The target is a bacterial coenzyme F420:L-glutamate ligase-like domain-containing protein.

Target sequence: MKNKKSIIEIENKKYLRIPIKTKLIKKGDNLITIIKEATHEVLKENDIITISESAVASAQGRAIPIKDIKVSFLAKILWRFVRKVPYGTGLRNPYSMECAIKECGKIRIFIAAIFSGITKLLGRRGDFYRIAGKQAAMIDAPYTSGIKEYYECVIMGPKEPDKVAKKISKHFSLPVAIVDVNDIGGSWVVGASNNVNKKLIEQILKDNPGGQGDEMTPIVIIREIP

Starting minibinder sequence: SEELRESLAAFVAKQFTELGELLVEEGLFSEDDLDEYRDLLEDFAETLDKESFKKLLRYFMRHEGVSDEEFDRGFDKYFDEAFDDVFGDVQ

The predicted pose of the binder on its target:
Amino acid sequence: MKNKKSIIEIENKKYLRIPIKTKLIKKGDNLITIIKEATHEVLKENDIITISESAVASAQGRAIPIKDIKVSFLAKILWRFVRKVPYGTGLRNPYSMECAIKECGKIRIFIAAIFSGITKLLGRRGDFYRIAGKQAAMIDAPYTSGIKEYYECVIMGPKEPDKVAKKISKHFSLPVAIVDVNDIGGSWVVGASNNVNKKLIEQILKDNPGGQGDEMTPIVIIREIP
Amino acid sequence: SEELRESLAAFVAKQFTELGELLVEEGLFSEDDLDEYRDLLEDFAETLDKESFKKLLRYFMRHEGVSDEEFDRGFDKYFDEAFDDVFGDVQ
Repeated sequence: MKNKKSIIEIENKKYLRIPIKTKLIKKGDNLITIIKEATHEVLKENDIITISESAVASAQGRAIPIKDIKVSFLAKILWRFVRKVPYGTGLRNPYSMECAIKECGKIRIFIAAIFSGITKLLGRRGDFYRIAGKQAAMIDAPYTSGIKEYYECVIMGPKEPDKVAKKISKHFSLPVAIVDVNDIGGSWVVGASNNVNKKLIEQILKDNPGGQGDEMTPIVIIREIP
Repeated sequence: SEELRESLAAFVAKQFTELGELLVEEGLFSEDDLDEYRDLLEDFAETLDKESFKKLLRYFMRHEGVSDEEFDRGFDKYFDEAFDDVFGDVQ
């Protein structure tokens, strides 16, 4: 935490980054209400609201306990064909692979896994996710969450992240981005309202000012300052 | 190149042979299933073409209860271009 500055400079512009604490976000929670209660004394005109993709997914009930996952035969085979990712296990886990099969379809995932397993010999990367799609790419394996209550869960990517971001943006009259950020330099906007500069937000959040989850700061406000 | 083709064919043969053995251990393949599977694997390893790959994968998906028509639509929808991108350079 000590190495994460509250203000950063991108291309001669300064941005304040304000992590916002929330309660544990659970299935069925209203994200607009949570943001409103957490930010009402902080938000200013022209702020950008960012929220972690896992918080959105959790509110949607997409954190699935591994005890509720029956690993199919297909999942037992296919997880071996997929590479680990630098920041975690991804779909190289039977539970997360089962969730990918259920979410994306057994035919699509089967073809993606077998093909990508073969193309690794050619030194290729990314073929699995190119075929399997974004939803497969956003699935987090169990034992990776910094939030104790979700440690033994597969966390799916959020459904319809652009629509969620637009709905929140309409309520607050501010730009909104749903982001996937980690401590090793990964930063991606997975959903956004209109008029969001996705690359700028990804740069601003690159060092993960919201933390790894145990801080309970899934919301980060971005504010340009003079 | 012919060296790249031979390396790829050997890798495919090894990976799918290990898969076939796993399926027998799990009681999902009979010996007749294994023989048919082996024939399909040999065809794909020799040709490295799209149609033989499709036949091999369709065989697996039958055991998952997927009809040939359903599989072929998925293969065409998600995979045709990706196969050509990778194996077109090998041909």

Every structure here is modeled, and every statement about binding is a prediction drawn from the modeled interface rather than a measurement.

What does V12M do in the binder's first helix, where valine rests against target I118? The swap is predicted to be tolerated, and the starting design remains the running best. Methionine meets the same I118, so its extra length apparently finds nothing new to hold. Elsewhere, contacts with target K106, F115 and I131 drop away.

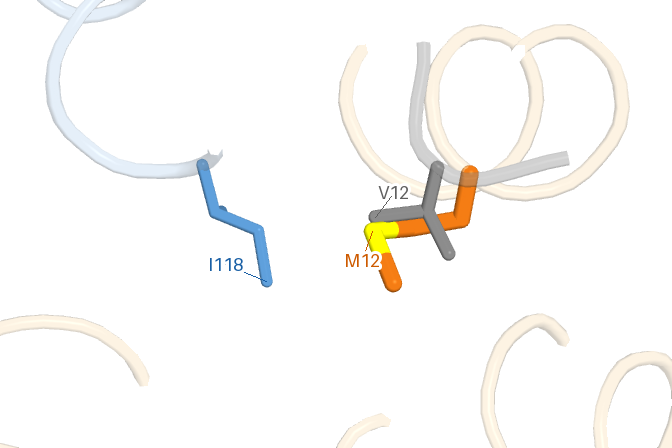
V12M beside target I118, with the old side chain in gray, the new one in orange and the target in blue. The close-ups each come from a single predicted structure, whose polar contacts are dashed; the text goes by what most predictions agree on, which may be fewer bonds.

How does G74F fare in helix 4, where the binder's glycine only grazes target I107 and I111? The variant ranks level with the start and is not kept. The new ring does settle against I107, but that contact seems to add too little to matter.

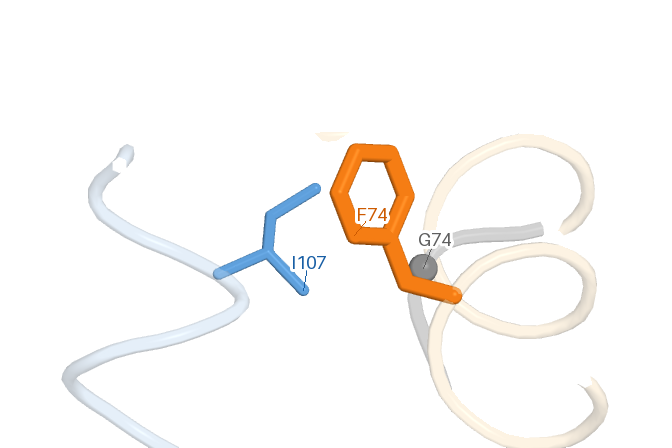
G74F with target I107.

What follows from F83L, which replaces a helix 4 ring in faint contact with target F115? Predicted affinity holds steady, and the running best is unchanged. Leucine sits more firmly against F115, while binder V66, F79 and V86 lose touch with target K106, I131 and T119, respectively. The gain and the losses may cancel.

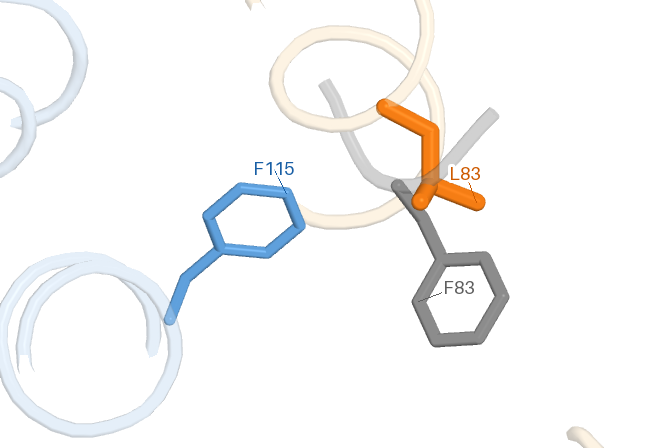
F83L with target F115.

What happens with M61N in helix 3, where the binder's methionine lies against target K106, I107 and F110? The swap is predicted to be severely damaging and is dropped. The variant cannot be placed on the target with confidence, so its contacts are unknown. A short, polar asparagine is probably a poor substitute for a long, flexible side chain on this largely nonpolar patch.

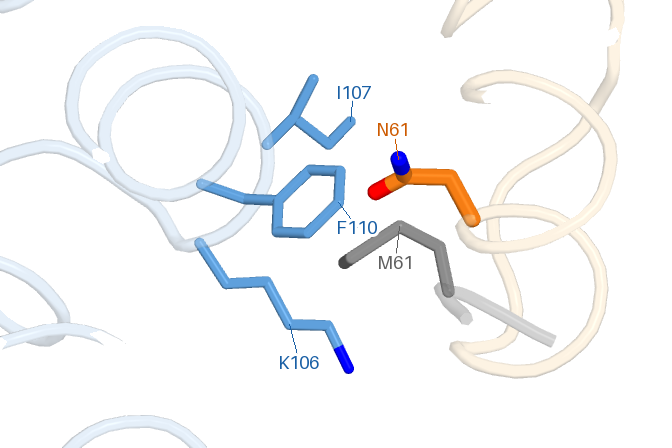
M61N with target K106, I107 and F110.

How does F11I play out in helix 1, where phenylalanine leans on target I118 and L121? The variant ranks far higher and becomes the running best. Isoleucine keeps those partners and adds target L122, suggesting that a compact, branched side chain fits this aliphatic surface better than a broad ring. Shifts elsewhere may contribute: binder F53 trades target I118 for F115, and binder F60 and Y78 reach target L74 and I111, respectively.

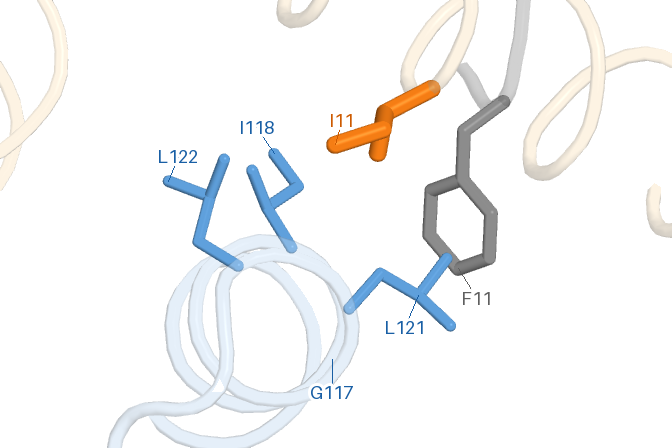
F11I with target G117, I118, L121 and L122.

With F11I carried forward, what does Y78M do in helix 4, where tyrosine lies along target R108 and I111? Predicted affinity falls sharply, so tyrosine stays. Methionine retains those partners and even reaches target I131, so the contacts alone do not explain the drop. Perhaps a flat aromatic ring suits the neighboring arginine in a way that a flexible chain cannot.

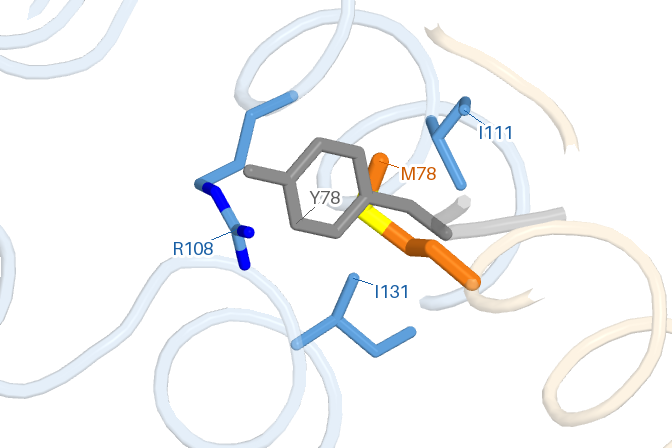
Y78M with target R108, I111 and I131.

What comes of L57I in helix 3, where the binder's leucine touches target F110? The variant ranks lower than the running best and is set aside. Isoleucine still meets F110, but other contacts rearrange, with binder F75 and Y78 both leaving target I111. Branching closer to the backbone may alter how the binder's helices sit.

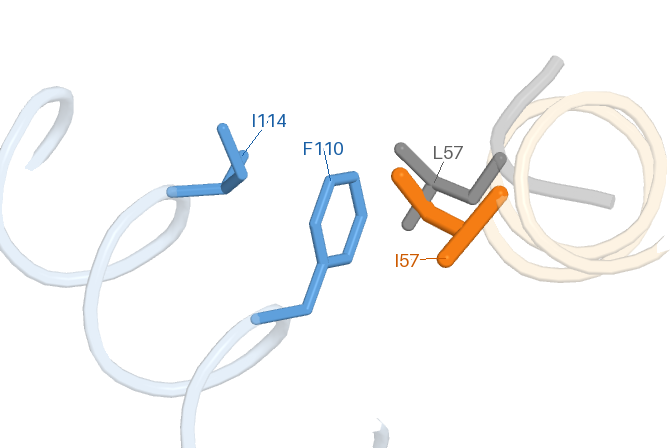
L57I with target F110 and I114.

How does F87W fare near the end of helix 4, where phenylalanine contacts target F115 and I118? The swap is expected to hurt and is not kept. Tryptophan finds no lasting hold on the target, while binder L8 loses target L122 and binder I11 loses target I118. The larger ring probably does not fit here and disturbs helix 1 as well.

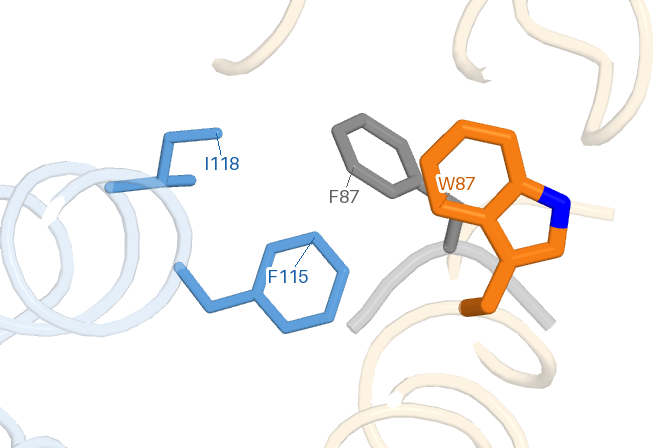
F87W with target F115 and I118.

What is the effect of L28E, in a binder loop whose leucine rests on target F73? The swap is predicted to be tolerated, without displacing the running best. Glutamate still touches F73. Its methylene groups may supply the contact while its charged tip stays in water.

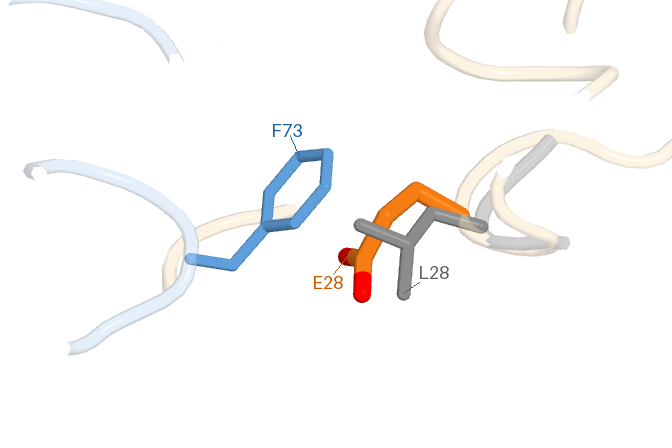
L28E with target F73.

What about Y78A, which removes the helix 4 ring that contacts target R108 and I111? Predicted affinity falls, and the swap is discarded. Alanine only brushes target R108 and I131. Lost packing is a plausible cause, but methionine keeps the contacts and suffers a larger drop, so the position seems to favor tyrosine's shape or chemistry over bulk alone.

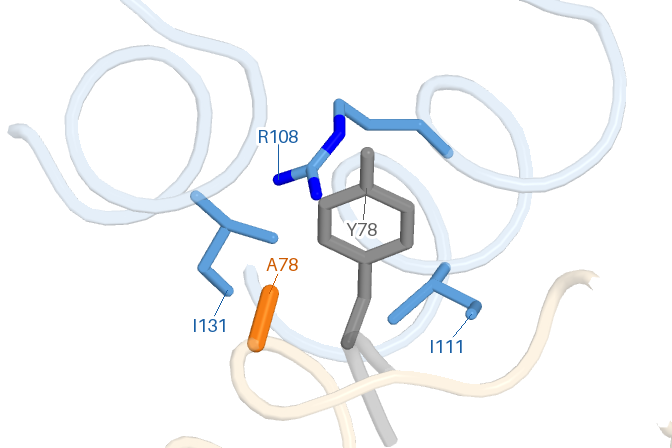
Y78A with target R108, I111 and I131.

What does F79A do one position along helix 4, where phenylalanine presses against target F115? The swap is predicted to be advantageous, and this variant, which also carries F11I, becomes the running best. Alanine touches target I111 as well as F115, and binder M61 and V66 gain contact with target I107, although some other contacts are lost. Removing the ring may let the helix settle closer to the target.

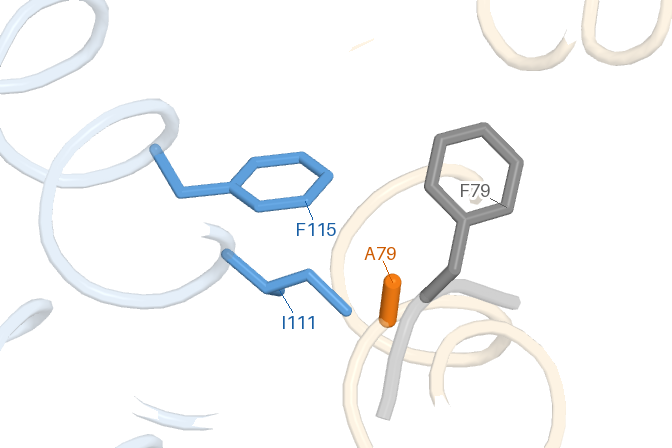
F79A with target I111 and F115.

On that background, how does E26D fare in helix 1, where glutamate skims target F73 and K76? The variant ranks lower and is dropped. Aspartate rests against F73, but binder L22 leaves target R80, and the salt bridge from binder E64 to target K106 disappears. Holding the charge closer to the backbone may unsettle the helix and shift the binder.

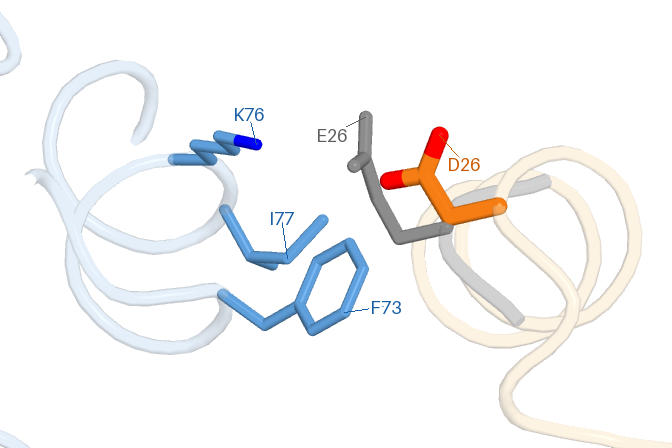
E26D with target F73, K76 and I77.

What happens with S7K, at a helix 1 serine that has no consistent partner on the target? Predicted affinity is about the same, so serine stays. Lysine is long enough to reach target L122, but a flexible chain at what is probably the rim of the interface may contribute little.

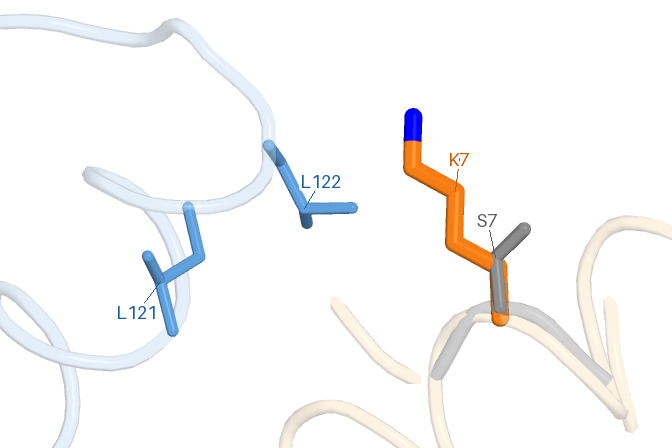
S7K with target L121 and L122.

What comes of L23W in helix 1, where the binder's leucine sits against target I77? The swap is predicted to be damaging and is not carried forward. Tryptophan keeps I77 and adds target F81, but binder Q15 loses F81 and binder I11 loses target I118 and L122. The bulky ring seems to shift helix 1, at a cost that new contacts from binder F16 do not repay.

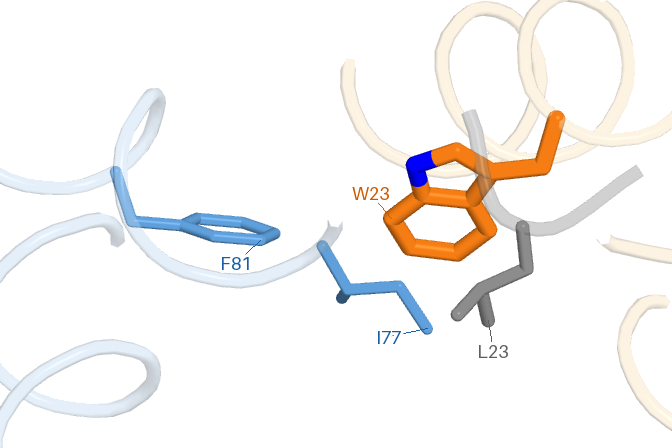
L23W with target I77 and F81, the old binder overlaid on the new pose.

How does A13R play out, at a helix 1 alanine that makes no regular contact with the target? The variant ranks alongside the running best, which stays in place. Arginine also finds no stable partner, so this position probably points away from the interface.

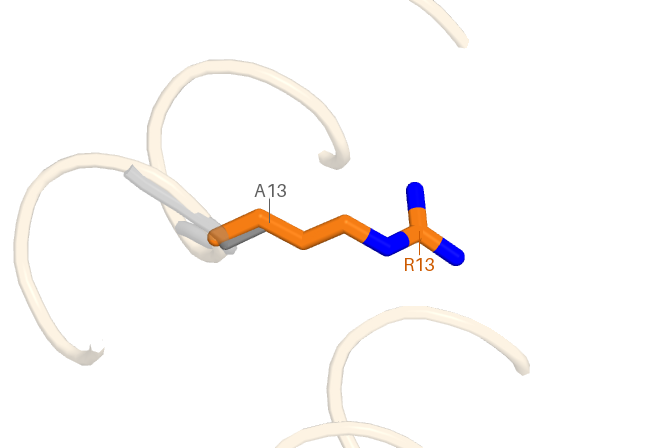
A13R, with no target residue near enough to be drawn.

What does Q15R do in helix 1, where glutamine lies against target F81 and G117? Predicted affinity is essentially unchanged, and glutamine is retained. Arginine keeps those contacts, reaches target L121 and forms a hydrogen bond to the backbone of G117. It also brings a positive charge near target K120, and that repulsion may offset the gains.

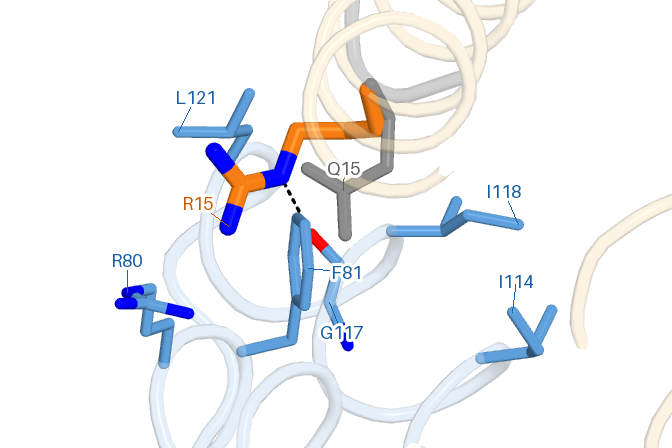
Q15R with target R80, F81, I114, G117, I118 and L121.

What is the effect of A82F in helix 4, where alanine touches target F115? The swap is expected to neither help nor hurt, and is not kept. Phenylalanine extends to target D127 and I131 while keeping F115. The wider contact brings no evident benefit, possibly because covering a charged aspartate with a nonpolar ring has a cost.

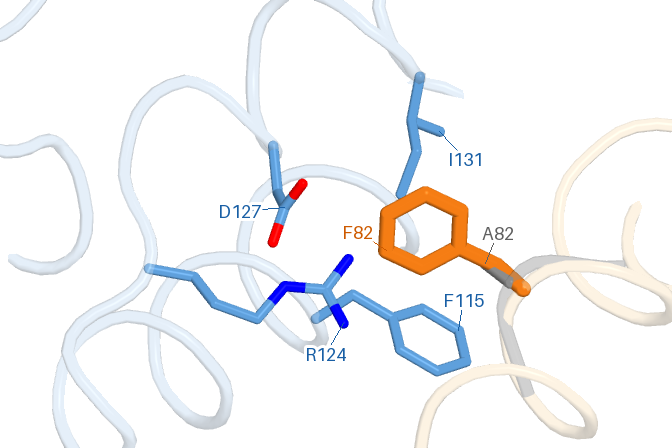
A82F with target F115, R124, D127 and I131.

What follows from E26K, which reverses the charge of the helix 1 glutamate lightly touching target F73 and K76? The swap is predicted to be tolerated, and the running best stands. Lysine lies against F73, and binder L22 gains target I77. Since glutamate and lysine rank alike while aspartate ranks lower, length or helix preference probably matters more here than the sign of the charge.

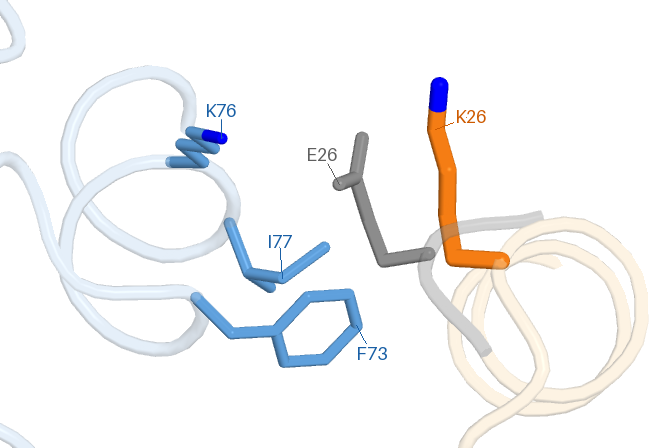
E26K with target F73, K76 and I77.

Which design is best overall? The variant carrying F11I and F79A, which ranks far higher than the start and has a confidently predicted interface.

Its sequence: SEELRESLAAIVAKQFTELGELLVEEGLFSEDDLDEYRDLLEDFAETLDKESFKKLLRYFMRHEGVSDEEFDRGFDKYADEAFDDVFGDVQ

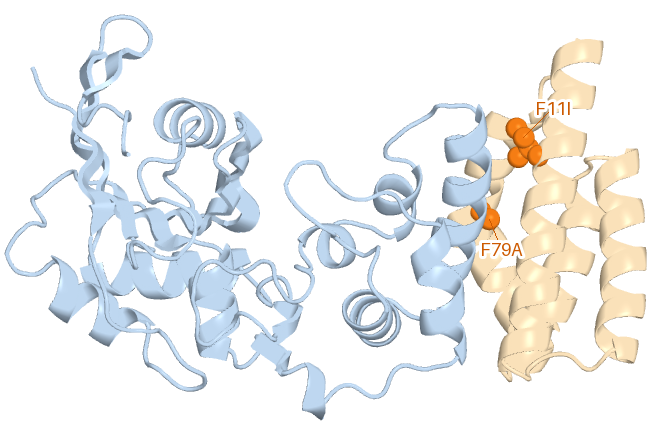
The whole final complex, with the target in pale blue, the binder in pale orange and the side chains changed by F11I and F79A as orange spheres.

What, then, does this target want from a binder? The predictions favor a closely fitted, mostly nonpolar face. On helix 1, that means a compact, branched I11 against target I118, L121 and L122, and leucine rather than tryptophan at position 23 against target I77. On helix 3, they favor L57 and a long, nonpolar M61 around target F110. On helix 4, they favor an aromatic Y78 beside target R108 and I111, followed by a small A79 against target I111 and F115. The final model also has salt bridges from binder E64 to target K106 and from binder D85 to target R124, though no swap tests them directly.

The predictions disfavor a short polar residue at binder position 61, methionine or alanine at 78, isoleucine at 57, aspartate at 26 and tryptophan at 23 or 87. Positions 7, 12, 13, 15, 28, 74, 82 and 83 accept the swaps tried without a predicted gain, even where contacts are added. Overall, the models favor matching each side chain's shape to its place over adding bulk to touch more of the target.